# Mutating a minibinder against a bacterial anti-sigma factor antagonist

The binder covered a mostly helical surface of its target, a bacterial anti-sigma factor antagonist. Isoleucine, leucine and methionine made much of this surface hydrophobic, with polar and charged residues among them. The binder had 68 residues in three helices. All structures and binding effects here were computed, and none were measured.

Target sequence: MRFEIENKDDGVILHLEDKIIGDGATQLKNIFEELIDSGIRWIIIDLADVPLMDSSAIGSIIMAYLKIKERNGKLVLLYAQKSILDVLNITKLNTLFEIYDNMQTALKAIESISQNS

Starting binder sequence: SEERMRELLEEFKRLQHRLQRAIESPEPDAEEIARLVRDMQEVVEKLMEEFGLSKEEVFALVRAFLAQ

In silico complex, binder last:
Amino acid sequence: MRFEIENKDDGVILHLEDKIIGDGATQLKNIFEELIDSGIRWIIIDLADVPLMDSSAIGSIIMAYLKIKERNGKLVLLYAQKSILDVLNITKLNTLFEIYDNMQTALKAIESISQNS
Amino acid sequence: SEERMRELLEEFKRLQHRLQRAIESPEPDAEEIARLVRDMQEVVEKLMEEFGLSKEEVFALVRAFLAQ
């Protein structure tokens, strides 16, 4: 799995590429731990180039979501592909996540947190 | 058989409820959540293998079953 972190004022856009399975899921978990420990308030996960995730990768995203939510932050998904959307829908995890298909809309959702502080 | 298919669909439904409760827990457990998601995927694989169904066909079956 490949990734790029696009830093913003108080959050990041995490661009992920390739299948996130096996060691890739462990790598993703470690990325989230470092980001959350850095004190960011939000994460946008860009999934445009991610065709597949295993259960450990999905679990890592859920744990990151819960950890950020605990400190009144926000984690959203962007450009989730059909294979990922299907798993989220069938498990009902789609009710947990805000999922966007447009970067500007995702950024607008995140800006509401900054204005409430 | 239809009974076997129903058993697997009921197992999937129980796993989904456990996953929802695990996420809503005051102390969520990363290993438990990952295991529940994996177990749900394994039920999908069993449905595919035992009944000669595609993944899309299994997703449609599960979706229809859960909507009852």

Each trial mutated the working design, meaning the best binder up to that point, and was compared with it.

## Trial 1: L to Y at position 19, V to H at position 62

Binder L19, in helix 1, rested against target L93, and binder V62, in helix 3, against target I90. The variant looked like a far worse binder in the prediction and was dropped. It could not be placed reliably on the target, so no contacts explained the loss. Larger, more polar rings may have suited these hydrophobic spots poorly.

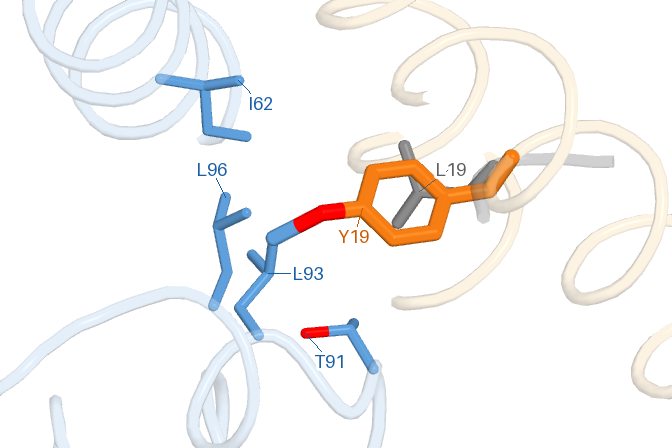
L to Y at position 19, with the old side chain gray, the new one orange, and target I62, T91, L93 and L96 blue. In every panel, a dashed line is a polar contact in that particular model; the text goes by what most predictions agree on, which may be fewer bonds.

## Trial 2: M to L at position 40, E to G at position 56

Binder M40, in helix 2, touched target T91, while binder E56, in helix 3, had no lasting contact. The predicted outcome was a looser binder. The leucine still met target T91, so the contacts gave no clear cause, though glycine may have destabilized helix 3.

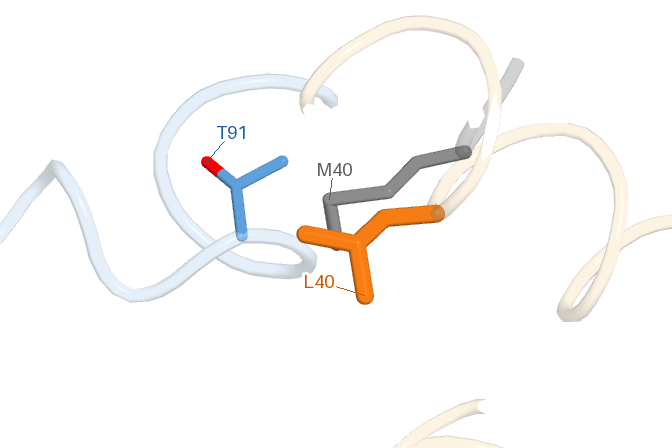
M to L at position 40, beside target T91.

## Trial 3: F to W at position 12, A to L at position 34

Binder F12, in helix 1, lay against target I90, and binder A34, in helix 2, grazed target S55 and S56. Given these mutations, binding was expected to diminish. The tryptophan added target T91 and the leucine reached target G59. Either may have been too bulky where the chains sat close together.

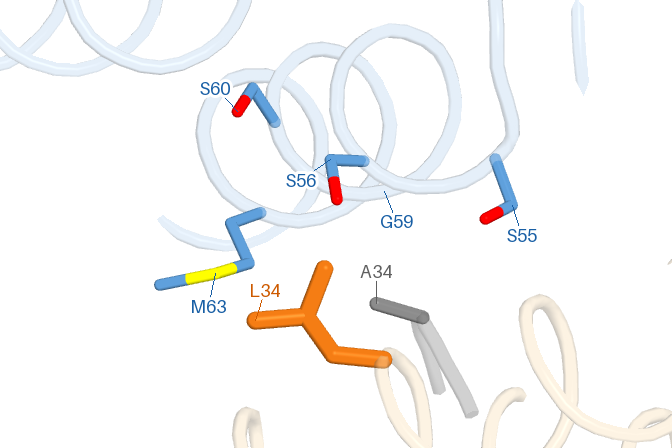
A to L at position 34, near target S55, S56, G59 and M63.

## Trial 4: F to M at position 12, I to Q at position 23

In helix 1, binder F12 touched target I90, and binder I23 touched target I62 and L96. With both mutations made, predicted binding went down. Both new side chains only brushed the target, although the backbone of binder A34 gained a hydrogen bond to target S55. The lost hydrophobic contact probably outweighed that bond.

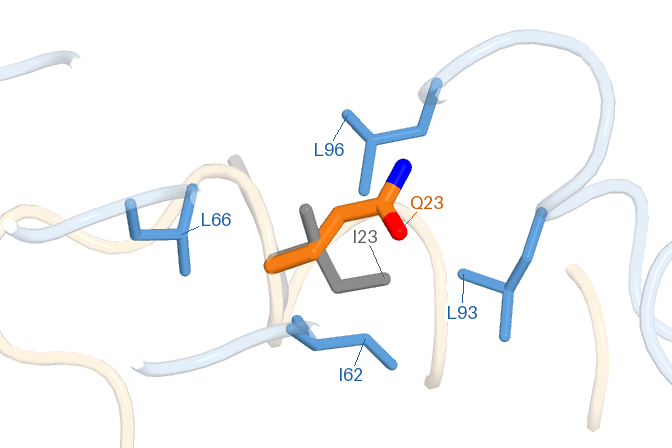
I to Q at position 23, among target I62, L66, L93 and L96.

## Trial 5: Q to Y at position 16, D to S at position 29

Binder Q16, in helix 1, hydrogen-bonded to the backbone of target I90 and touched target K92. Binder D29, in a loop, skimmed target M63. The computed verdict was beneficial, and both mutations entered the working design.

The tyrosine gave up the hydrogen bond and lay against target T91 and K92, while the serine remained peripheral. Binder I23 gained target L93, binder Q41 gained target V87, and the backbone of binder A34 hydrogen-bonded to target S55. The interface may have seated better overall, but neither mutation was tested alone.

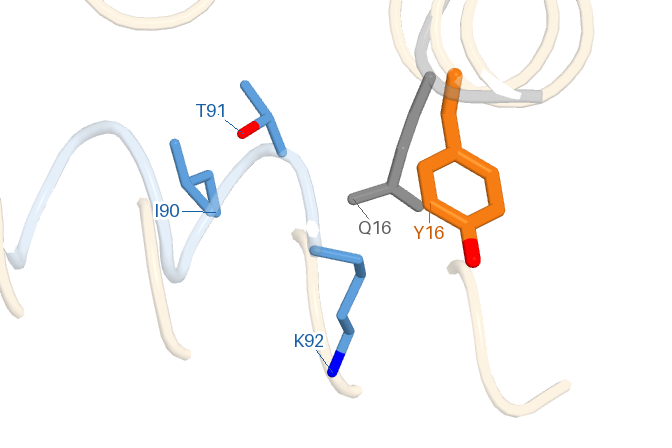
Q to Y at position 16, beside target I90, T91 and K92.

## Trial 6: E to F at position 31, I to L at position 33

In helix 2, binder E31 had no persistent contact, and binder I33 leaned on target I62. The predicted effect on binding was strongly detrimental. The contacts did not explain it, since the leucine kept target I62 and the phenylalanine found no steady partner. An exposed aromatic ring or altered branching could have been responsible.

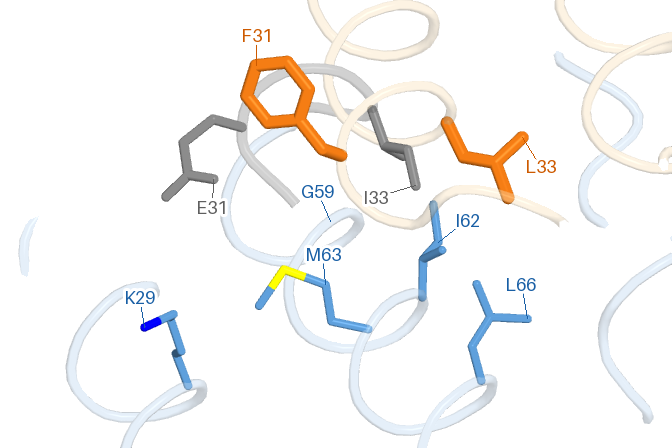
I to L at position 33 and E to F at position 31, with target K29, G59, I62, M63 and L66.

## Trial 7: F to H at position 12

Binder F12 made a purely nonpolar contact with target I90. The histidine variant looked like a better binder in the model and became the working design.

The histidine stayed against target I90 and added a hydrogen bond to its backbone. Elsewhere, binder V37 gained target T91, binder V44 gained target I90, and binder I23 traded target L93 and L96 for target L66. The benefit belonged to this single mutation, plausibly because a compact polar ring could satisfy backbone that binder Q16 had once engaged.

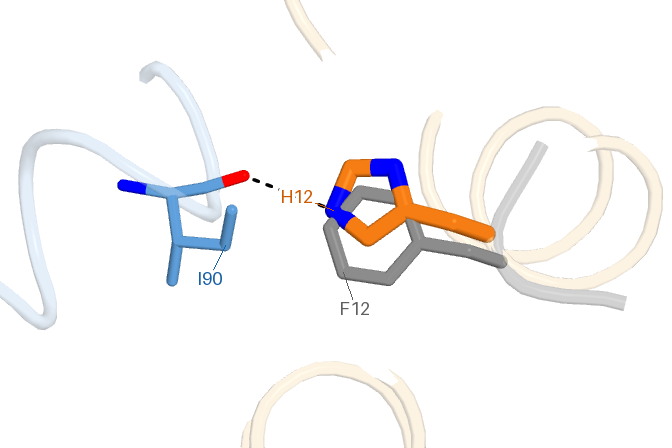
F to H at position 12, beside target I90.

## Trial 8: H to A at position 17, M to E at position 40

Binder H17, in helix 1, made no regular contact, and binder M40 sat against target T91. The computed outcome was likely looser binding. The glutamate still touched target T91, which binder Y16 gained and binder V37 lost, but binder H12 lost its hydrogen bond. Partly burying a charge there was probably costly.

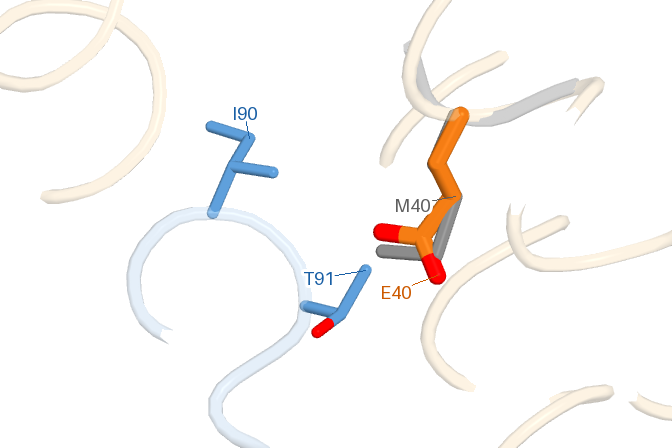
M to E at position 40, near target I90 and T91.

## Trial 9: K to Q at position 55, V to L at position 62

In helix 3, binder K55 formed a salt bridge with target D86, and binder V62 touched target I90. Given this pair, the model expected weaker binding. The glutamine hydrogen-bonded to target D86, while the leucine had no stable contact. Binder E56 also lost a salt bridge to target K82. Reduced charge pairing or the lost valine contact may have accounted for the drop.

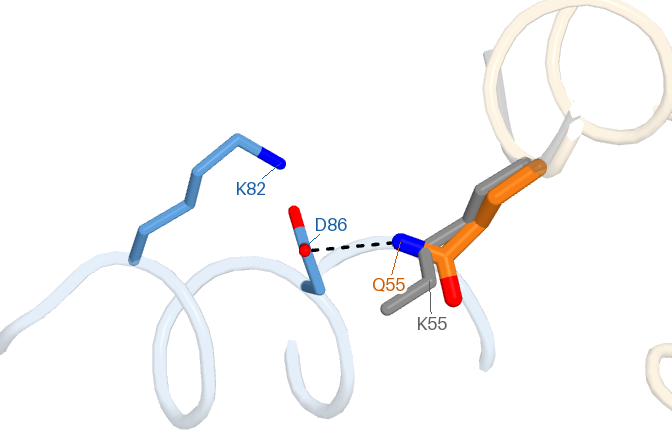
K to Q at position 55, with target K82 and D86.

## Trial 10: Q to H at position 20, I to F at position 23

In helix 1, binder Q20 just reached target T91, and binder I23 rested on target L66. Making these mutations lowered predicted binding. The histidine hydrogen-bonded to the backbone of target T91, and the phenylalanine spread over target I62, L66, L93 and L96. However, binder L19 lost target L93, and binder H12 and V62 lost their packing against target I90. The rings may have displaced their neighbors.

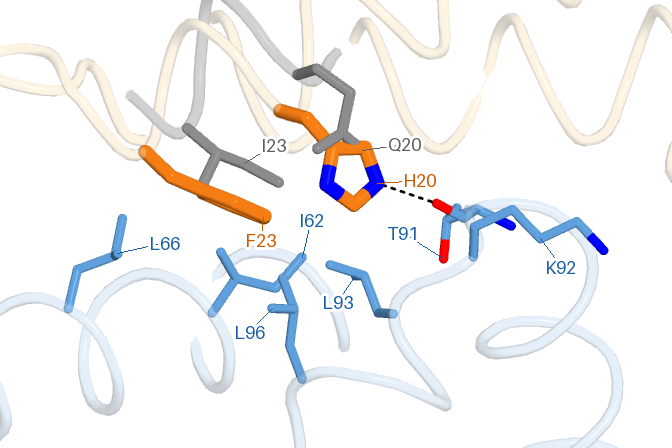
I to F at position 23 and Q to H at position 20, with target I62, L66, T91, K92, L93 and L96.

## Trial 11: Y to W at position 16, R to Y at position 63

Binder Y16 lay along target K92, and binder R63, in helix 3, lightly touched target N89. The modelled verdict was detrimental. Both new rings met target K92, so the contacts offered no obvious cause, unless the rings crowded that lysine.

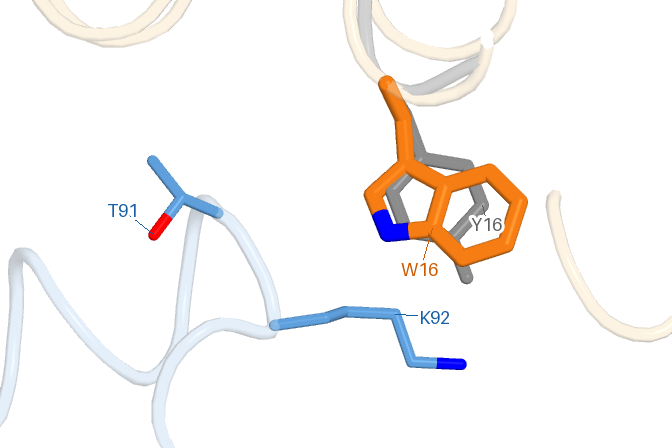
Y to W at position 16, beside target T91 and K92.

## Trial 12: M to Q at position 40, V to I at position 44

In helix 2, binder M40 contacted target T91, and binder V44 contacted target I90. The effect on computed binding was severely unfavorable. Both contacts survived, leaving the cause unclear. A buried amide or the extra bulk of isoleucine might have been poorly tolerated.

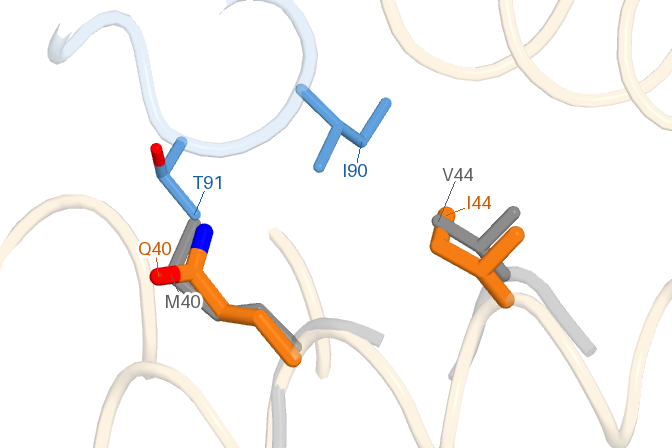
M to Q at position 40 and V to I at position 44, near target I90 and T91.

## Trial 13: L to Y at position 19, F to Y at position 59

Binder L19 touched target T91 and L93, and binder F59, in helix 3, touched target D86 and I90. In the prediction, this variant looked like a much worse binder. No dependable binding arrangement emerged, as in trial 1. The shared tyrosine at position 19 was the likeliest cause, though it was never tested alone.

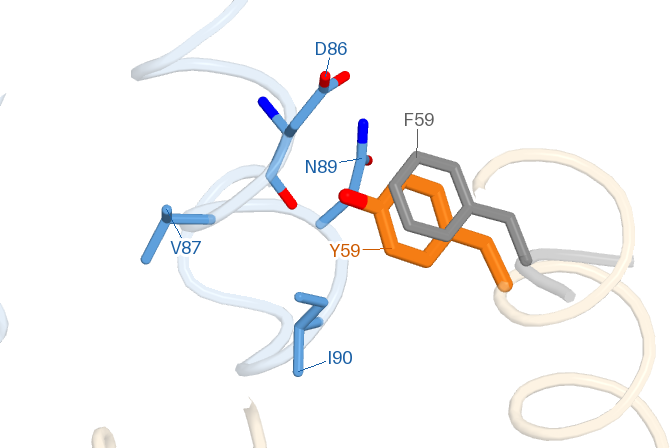
F to Y at position 59, with target D86, V87, N89 and I90.

## Trial 14: Y to E at position 16, P to L at position 28

Binder Y16 contacted target K92, and binder P28, in the loop, sat on target M63 and L66. The modelled outcome was a looser binder. Both replacements kept those partners, and the glutamate showed no salt bridge to target K92. Losing the aromatic surface or the loop's rigidity may have mattered.

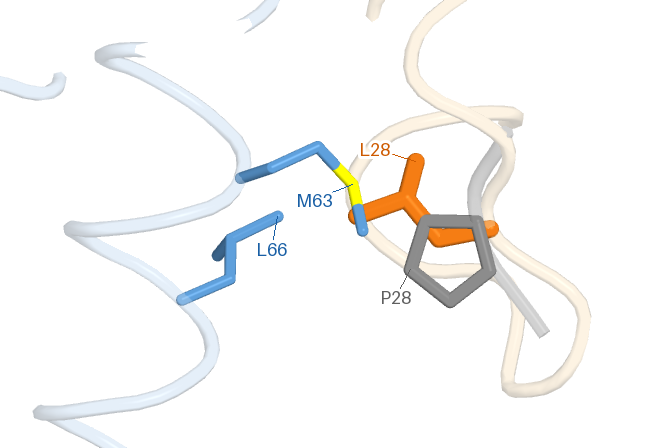
P to L at position 28, beside target M63 and L66.

## Trial 15: R to K at position 38, F to I at position 59

Binder R38, in helix 2, grazed target S55, and binder F59 lay against target D86 and I90. Given these mutations, binding was expected to improve, and both were carried forward.

The lysine stayed marginal, while the isoleucine touched target N89 and I90. Binder R63 gained hydrogen bonds to target N94 and the backbone of target N89. Binder M40 gained packing against target I90 as binder H12 and V62 lost it, and binder K55 lost its salt bridge. The smaller residue at position 59 may have let helix 3 settle more favorably.

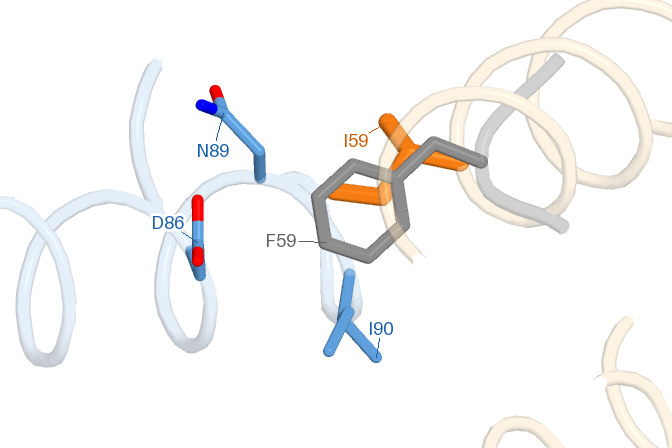
F to I at position 59, near target D86, N89 and I90.

## Trial 16: V to I at position 37, V to A at position 58

Binder V37, in helix 2, sat among target S55, I58 and T91, while binder V58, in helix 3, had no sustained contact. With these mutations, predicted binding went up, and both were kept. The isoleucine retained the valine's partners and reached target L93, and binder I23 regained target I62. The added carbon probably filled a gap, though the alanine could have helped indirectly.

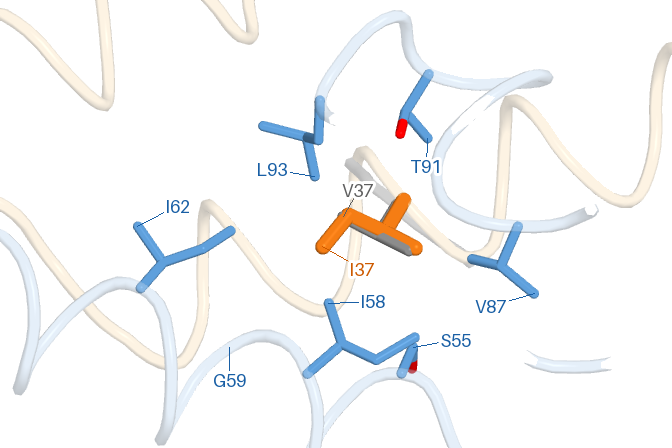
V to I at position 37, among target S55, I58, T91 and L93.

## Trial 17: L to H at position 19, I to N at position 59

Binder L19 touched target T91 and L93, and binder I59 touched target D86, N89 and I90. The predicted verdict was heavily detrimental. The histidine kept only target L93 and the asparagine only target I90. Despite some gains elsewhere, binder I37, M40 and K55 also lost contacts. Polar groups probably fitted this hydrophobic center poorly.

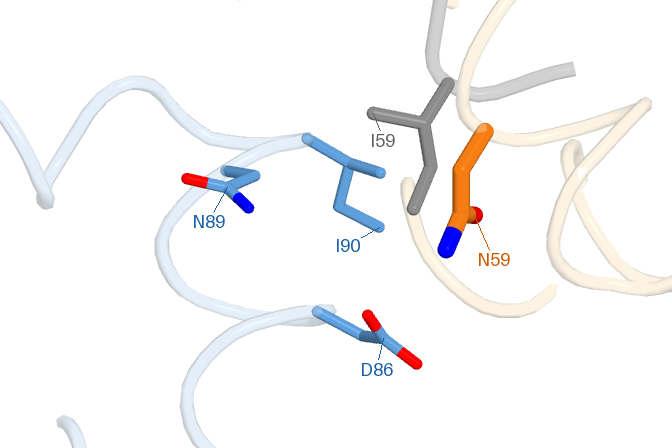
I to N at position 59, with target D86, N89 and I90.

## Trial 18: I to L at position 59

Binder I59 spanned target D86, N89 and I90. The effect of leucine on predicted binding was unfavorable. It touched only target I90, and binder R63 lost its hydrogen bonds, although binder K55 regained its salt bridge. Since the two side chains are the same size, branching probably mattered in positioning helix 3.

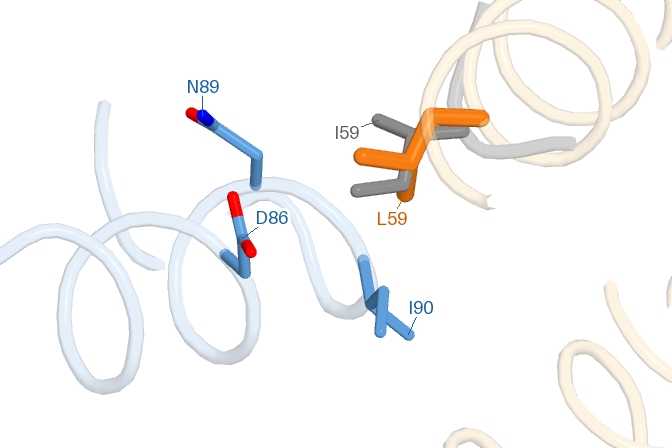
I to L at position 59, with target D86, N89 and I90.

## The final design

The best design came from trial 16 and was predicted to bind far better than the start, with a confidently modelled interface. Its new residues were H12, Y16, S29, I37, K38, A58 and I59.

Final binder sequence: SEERMRELLEEHKRLYHRLQRAIESPEPSAEEIARLIKDMQEVVEKLMEEFGLSKEEAIALVRAFLAQ

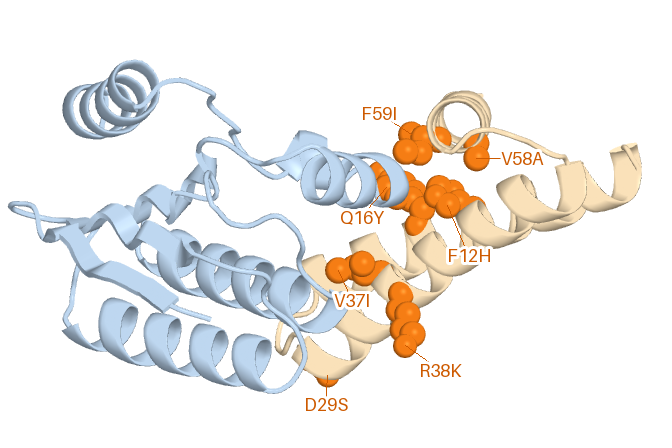
The final complex, with the target pale blue, the binder pale orange, and side chains that differ from the start as orange spheres.

## What this target wanted from a binder

The predictions favored closely fitted aliphatic side chains around target I90, T91 and L93, supplied by binder L19, I37, M40, V44 and I59. At position 59, isoleucine was preferred to leucine. Binder I23, P28, A30 and I33 covered the adjoining hydrophobic patch of target I62, M63 and L66.

Around that center, the favored design placed binder Y16 along target K92 and used hydrogen-bonding side chains to engage the target's backbone: binder H12 at target I90, and binder R63 at target N89.

The predictions disfavored variants with polar rings at binder position 19, polar residues at 23, 40 or 59, or extra bulk at 12, 16, 23 or 34, although these came from paired mutations and individual blame remained uncertain. A new contact or salt bridge did not ensure better predicted binding, especially when neighboring residues lost theirs.